# Mutating a minibinder against an archaeal output domain

The target is the Nitrosopumilus output domain-containing protein, from Archaea.

Target sequence: MSEEYRDKVIDAVIDTLRSILGEVTVQALEVFMKMNGTSLYSIYDEPDRVTNLLYVLFKSSARFLDDEIVKEVCLRLGHEYNCKVSLNDIINSIKYKQ

Starting binder, the first incumbent: EEEEEEFEEELGEAREEIEKALELVRKSEGVKLSKEERKKLAVGFIIYVSRVKLIERMYRRKGYDKELVVKELAEVIKAVREFISDFLELVRRR

This is the structural model for those sequences.
């Protein structure tokens, strides 16, 4: 059950980032994450760290990415979208409601 | 109207500055850069291009404050210009 949500969340993040930014940028993001000791694929395990690095790179524009990813996560998991909830918040909510 | 024309002009300026920076780095291929430095440059350029793309989408999307988005575009232009200045200094010292 927890593993099912992990894969869905990671897929939603990667798919959304790829759709908005393109494959080359997603690869560059992963390089940046690795340089900082983490990975985009660690978003479920350490959401605060990974999302913080997105804000480091994109500044306030990271809000657009965060919003779009949350929309996709909610869609795939059948959750109601709340525009006031961050990606970090939704992942933590998913992890600790189980 | 005037805000939209200003945004389009600034968007063009941001793209031009990124192109200038890319060409500067390409012309400096003879400069010895570490593997770490090359990675940072590549990531940096890809992120600048991506920030401009995101800013354009935010400007055209309902729900984002257009004045803040225009400010973000100005910040990208400034960041790219600072990069150009810093890179020229790096090359001069090498």

Both the structures and the outcomes below are computed: a structure prediction model's view of the interface decides each result, and no assay was run.

## 1. Trial 1: R51Q + M58Y

This trial changed two helix 2 residues of the binder together, R51Q and M58Y, and the pair is expected to hurt badly. In the incumbent, R51 lay against the target's F58, while M58 sat between the target's S61 and F64. With both replaced, the model no longer placed the binder with confidence, so there are no new contacts to read. The large loss belongs to the pair, and this trial cannot say which mutation caused it. The incumbent stayed.

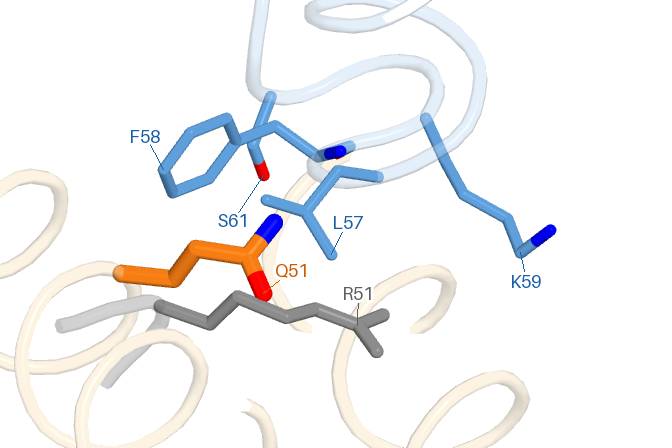
Close-up of R51Q, with the old side chain in gray, the new one in orange and the target's L57, F58, K59 and S61 in blue. In every panel, a dashed line is a polar contact in that particular model; the discussion ignores those that don't recur across predictions.

## 2. Trial 2: R51L

Here R51 was mutated alone, to leucine, and predicted affinity decreases sharply. The arginine had rested on the target's F58. Leucine is also able to touch an aromatic ring, yet the model again lost confidence in how the binder docks. A likely reason is the missing positive charge, which can interact favorably with an aromatic face and which leucine cannot supply. R51 was kept.

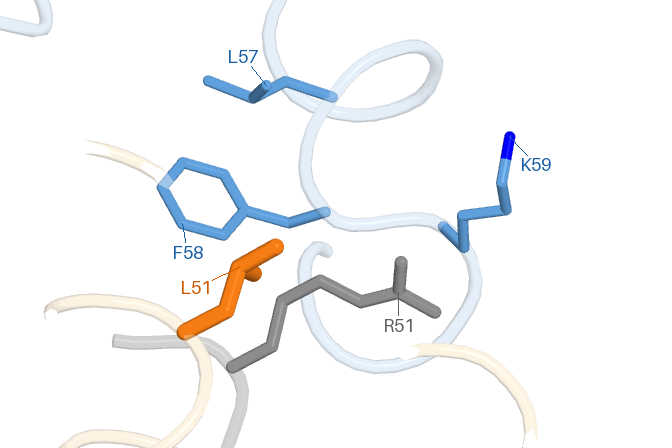
Close-up of R51L beside the target's L57, F58 and K59.

## 3. Trial 3: I47K

The mutation I47K, in the middle of helix 2, gave a large predicted loss. I47 had been in contact with the target's L57 and F58, both nonpolar. Lysine brings a charge to that greasy spot, and burying a charge there without a partner is probably costly. No reliable docked arrangement came back, so the lysine's own contacts are unknown. The incumbent was unchanged.

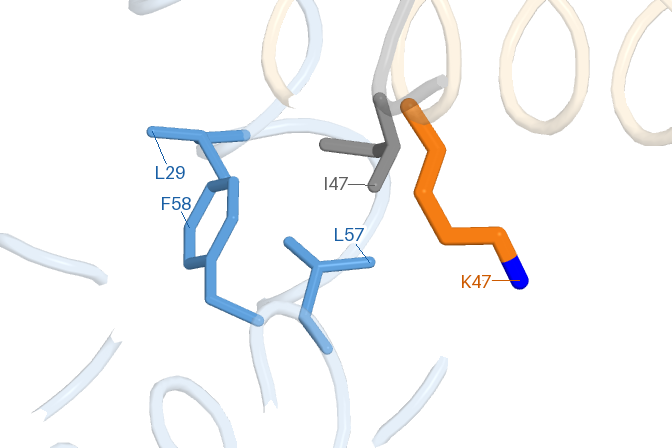
Close-up of I47K beside the target's L29, L57 and F58.

## 4. Trial 4: E1S + E36L

This trial joined E1S, in the loop at the binder's start, with E36L on helix 2, and the double mutant outperforms the incumbent in silico. Residue 1 had no lasting contact with the target before or after. Residue 36 sat at the edge of the target's M35 in both versions; leucine is the more natural neighbor for methionine, which may have helped. Elsewhere, S50 lost its contact with the target's F58. The contacts changed too little to explain the gain, and the two mutations were never separated, so neither earns the credit alone. Both were carried forward.

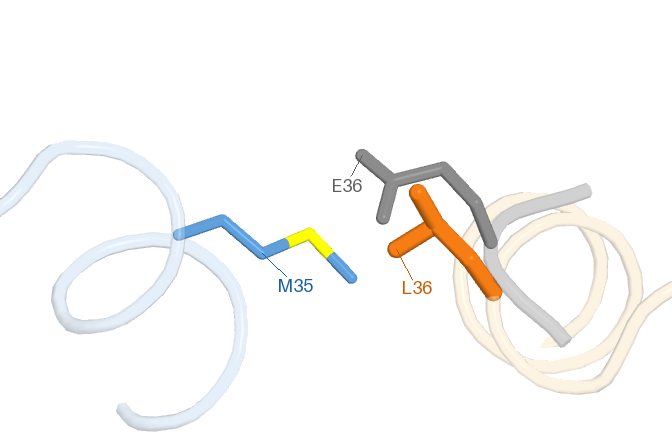
Close-up of E36L beside the target's M35.

## 5. Trial 5: E82D

E82D, on helix 3, left predicted affinity essentially unchanged. Neither the glutamate nor the aspartate reached the target. The two side chains carry the same charge and differ only slightly in length, so a neutral result at a position away from the interface is unsurprising. The mutation was not adopted.

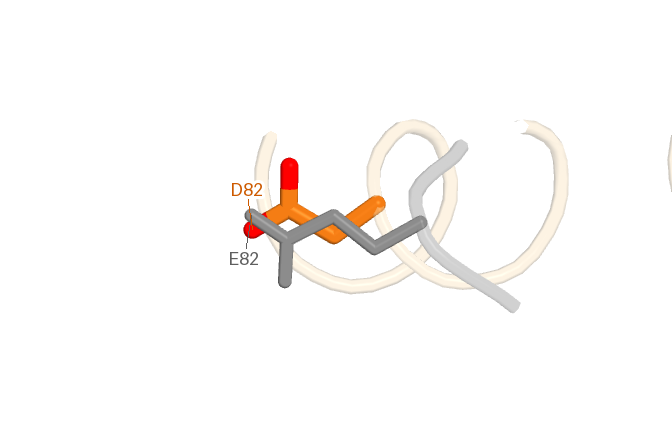
Close-up of E82D, where no target residue is close enough to be drawn.

## 6. Trial 6: K40T + V43E

Two helix 2 residues changed together, K40T and V43E, and the pair underperforms the incumbent in silico by a wide margin. K40 had lain along the target's M35, and V43 had sat against the target's A28 and V31. Both replacements lost those contacts. The disturbance spread: K39 came away from V31, I46 from V24, and R57 gave up its hydrogen bond to the backbone of I20. K53 picked up a hydrogen bond to that same backbone, and Y64 met the target's R63, but neither was enough. A glutamate facing alanine and valine is a plausible culprit, though the trial cannot separate it from the loss of K40. Neither mutation was kept.

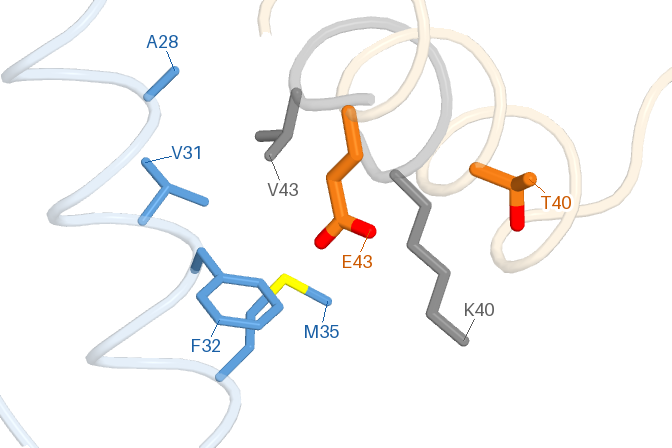
Close-up of K40T and V43E beside the target's A28, V31, F32 and M35.

## 7. Trial 7: S50D

S50D, on helix 2, is expected to hurt severely. The serine had made a hydrogen bond to the target's T25. The aspartate kept a hydrogen bond to T25 and even touched T25 and L21 more closely, so the local contacts alone would not have suggested a loss. The likeliest problem is the new negative charge beside nonpolar L21. Farther off, K39 lost M35, and R57 lost its hydrogen bond to the backbone of I20. The serine remained.

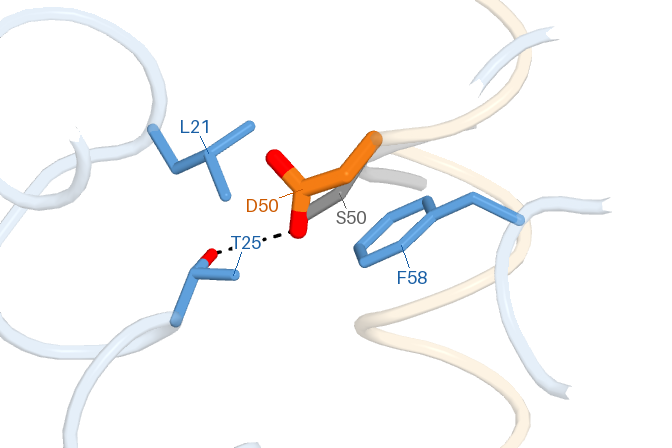
Close-up of S50D beside the target's L21, T25 and F58.

## 8. Trial 8: Y64G

In the loop after helix 2, Y64G brought a large predicted loss. The binder's Y64 had placed its ring against the target's F64 and made a hydrogen bond to the target's D67. Glycine has no side chain to do either, and both contacts vanished. S50 gained contact with T25 and R51 with K59, while V43 lost A28. The simplest inference is that the new contacts did not make up for the missing tyrosine. The incumbent kept Y64.

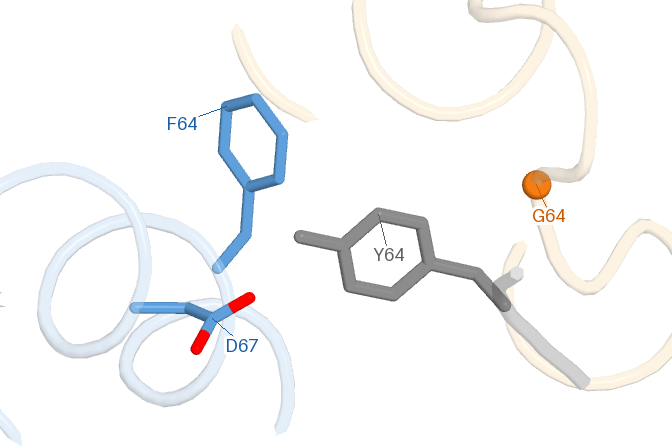
Close-up of Y64G beside the target's F64 and D67.

## 9. Trial 9: S50A

S50A revisited the helix 2 position from trial 7, and this time predicted affinity increases. The serine's hydrogen bond to the target's T25 disappeared, leaving the alanine only lightly touching L21, T25 and F58. I46 also lost its contact with V24. On contacts alone this looks like a step down. One reading that also fits S50D is that this partly nonpolar spot favors a small, uncharged side chain over a polar one, even at the cost of a hydrogen bond. S50A joined the incumbent.

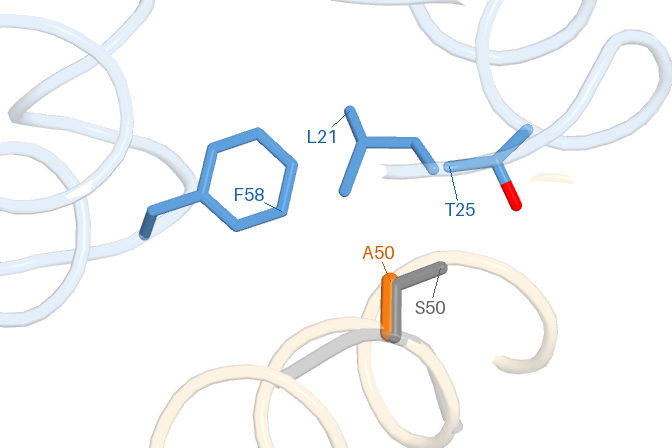
Close-up of S50A beside the target's L21, T25 and F58.

## 10. Trial 10: G63R

G63R, in the loop beside Y64, is a predicted loss. The glycine had only grazed the target's R63. The new arginine formed a salt bridge with the target's D67, I46 regained V24, and the binder's R61 was no longer close to the like-charged K71 of the target. All of that sounds favorable, so the contacts do not explain the result. What the trial does show is that an added salt bridge need not improve the prediction. The glycine stayed.

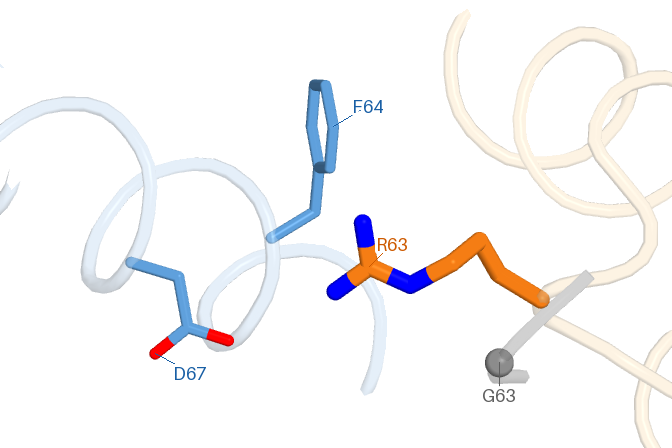
Close-up of G63R beside the target's F64 and D67, with the old binder laid onto the new pose.

## 11. Trial 11: Y64V

Y64V returned to the loop tyrosine, and the mutant underperforms the incumbent in silico, a plain loss rather than the large one seen with glycine. Valine, like glycine, lost both the contact with the target's F64 and the hydrogen bond to D67. R57 also came off F64, while I46 gained V24, I47 gained L29 and A50 gained T25. Valine has neither an aromatic ring nor a hydroxyl, which probably accounts for the loss. Y64 was retained.

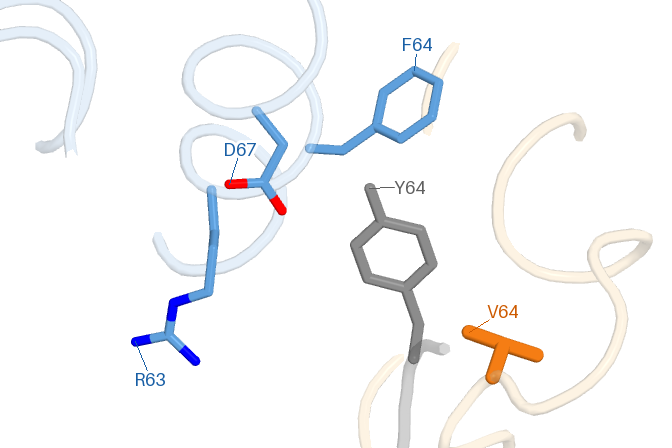
Close-up of Y64V beside the target's R63, F64 and D67.

## 12. Trial 12: I46T

On helix 2, I46T is expected to hurt. The isoleucine had been touching the target's T25 and A28; the threonine touched both and V24 as well. Around it, V43 lost A28, and R57 moved its contact from F64 to I20. Since the residue's own contacts did not shrink, the reason is probably one of character: threonine is smaller and more polar than isoleucine, a weaker match for valine and alanine. I46 was kept.

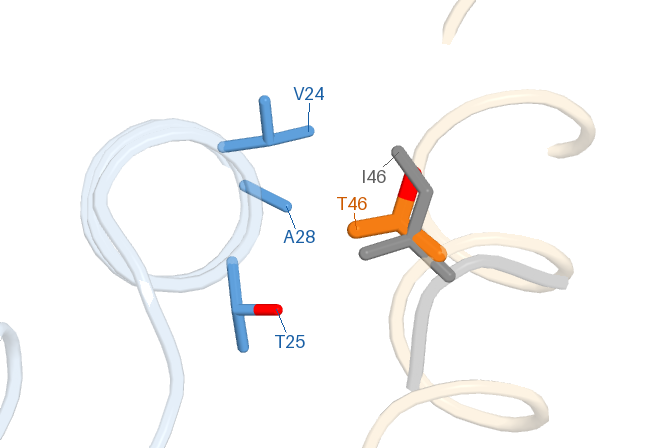
Close-up of I46T beside the target's V24, T25 and A28.

## 13. Trial 13: E72P

E72P, on helix 3, is a predicted gain. The glutamate's hydrogen bond to the target's S60 was replaced by direct contact between proline and the same serine. K71 also reached S60, I46 touched V24 and A50 touched T25, while L54 lost L21, F58 and S61. It seems S60 can be met without a charged partner at this position. Proline often disrupts helices, so the result should not be carried over to other helical sites. E72P entered the incumbent.

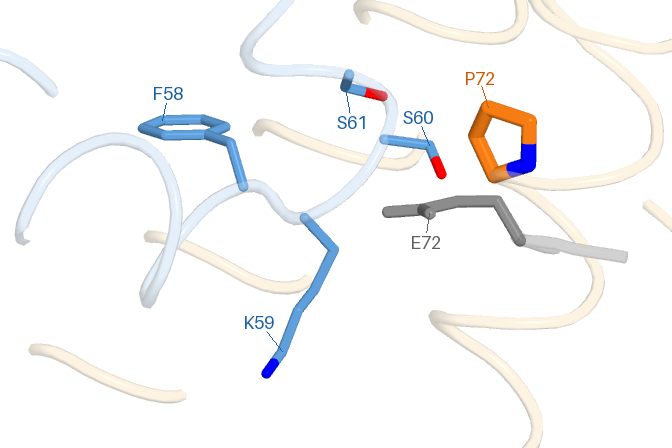
Close-up of E72P beside the target's F58, K59, S60 and S61.

## 14. Trial 14: R57L

R57L, on helix 2, made no real difference to predicted affinity. The arginine had been at the margin of the target's S19 and I20; the leucine turned to F64 instead, and L54 regained L21 and F58. Those extra nonpolar contacts may have been offset by the loss of the arginine's charge, but the contacts do not settle it. The incumbent kept R57.

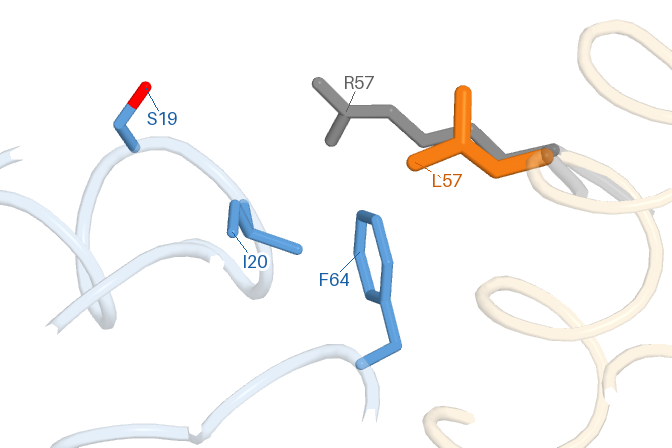
Close-up of R57L beside the target's S19, I20 and F64.

## 15. Trial 15: I47L

I47L tested a gentler change at the position from trial 3, and predicted affinity decreases, though less than with lysine. Isoleucine had touched both L57 and F58 of the target; leucine held only L57. I46 lost T25, and R61 gained F64. The two side chains are equally nonpolar and similar in size, so their different branching is the likely cause. I47 stayed in place.

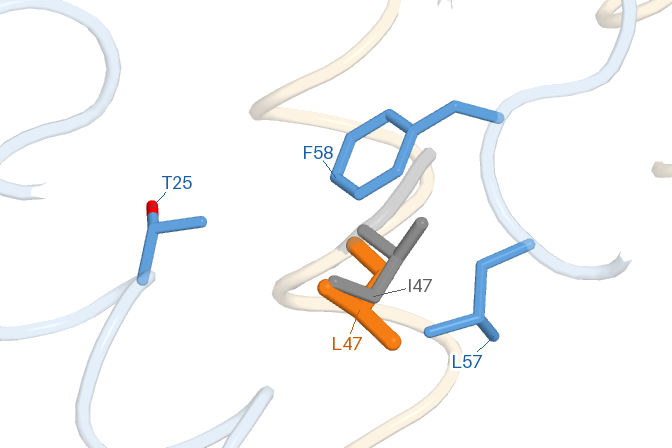
Close-up of I47L beside the target's T25, L57 and F58.

## 16. Trial 16: K39L

K39L, near the start of helix 2, is a predicted loss. Lysine and leucine touched the same two target residues, V31 and M35, so the contacts offer no explanation. The main chemical difference is the lysine's positive charge, which may matter here in a way the contacts do not show. The lysine was retained.

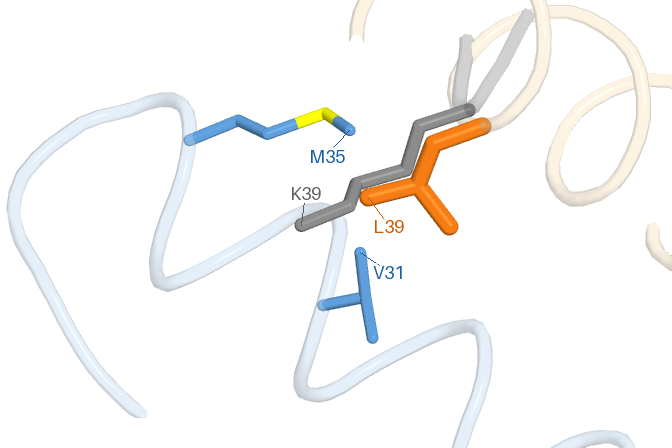
Close-up of K39L beside the target's V31 and M35.

## 17. Trial 17: V80I

V80I, on helix 3, underperforms the incumbent in silico. Neither side chain reached the target, yet K71 and E75, on the same helix, both lost contact with the target's S60. The bulkier isoleucine may have shifted the helix slightly, an inference the contacts allow but do not prove. V80 was kept.

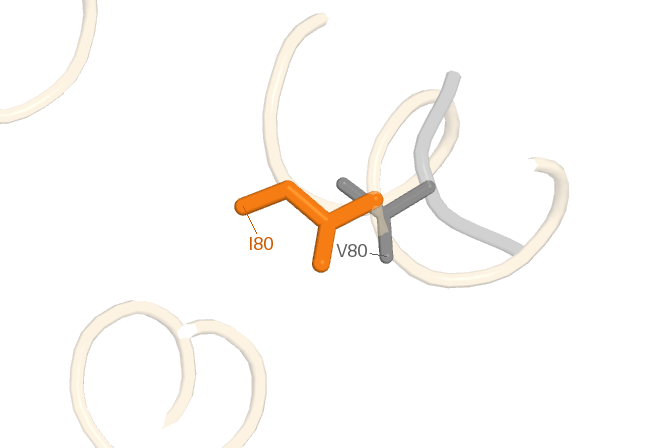
Close-up of V80I, where no target residue is close enough to be drawn.

## The final design

The best design overall is the incumbent left by trial 13. It carries E1S, E36L, S50A and E72P, and its predicted gain over the starting binder is large.

Final binder: SEEEEEFEEELGEAREEIEKALELVRKSEGVKLSKLERKKLAVGFIIYVARVKLIERMYRRKGYDKELVVKPLAEVIKAVREFISDFLELVRRR

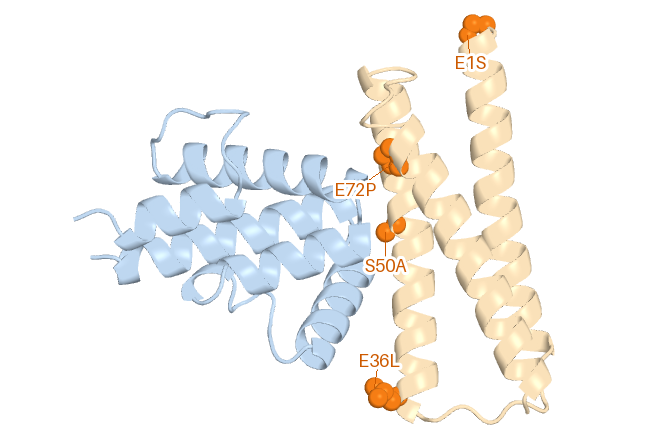
The whole final complex, with the target in pale blue, the binder in pale orange and the side chains that differ from the start as orange spheres.

## What this target wants from a binder

The predictions favor a binder whose helix 2 lays a mostly nonpolar face on the target. I46 meets V24, T25 and A28, and I47 meets L57 and F58. Both are best left as isoleucine: threonine at 46 and leucine at 47 were predicted losses, and lysine at 47 a large one. V43, against A28 and V31, appears to belong to the same face, although its only test was coupled to K40T.

Position 50, near T25, favors a small, uncharged residue: alanine over serine, and serine far over aspartate. Basic residues matter at the edges. R51, on F58, should stay arginine, since leucine there was a large predicted loss. K39, beside V31 and M35, is favored over leucine for reasons the contacts leave open. R57 is more forgiving.

In the loop, tyrosine is favored at 64, where it can offer a ring to the target's F64 and a hydrogen bond to D67. That advice rests on the earlier trials, because the final model does not list this contact. On helix 3, proline at 72 is preferred to glutamate, with K71 and E75 also meeting S60. The benefit of E1S and E36L is shared between them and unresolved.

The things to avoid are charges placed against the nonpolar patches, loss of the loop tyrosine, and the assumption that one more hydrogen bond or salt bridge must help. Residues away from the interface deserve care too: E82D was neutral, but V80I was a predicted loss without touching the target.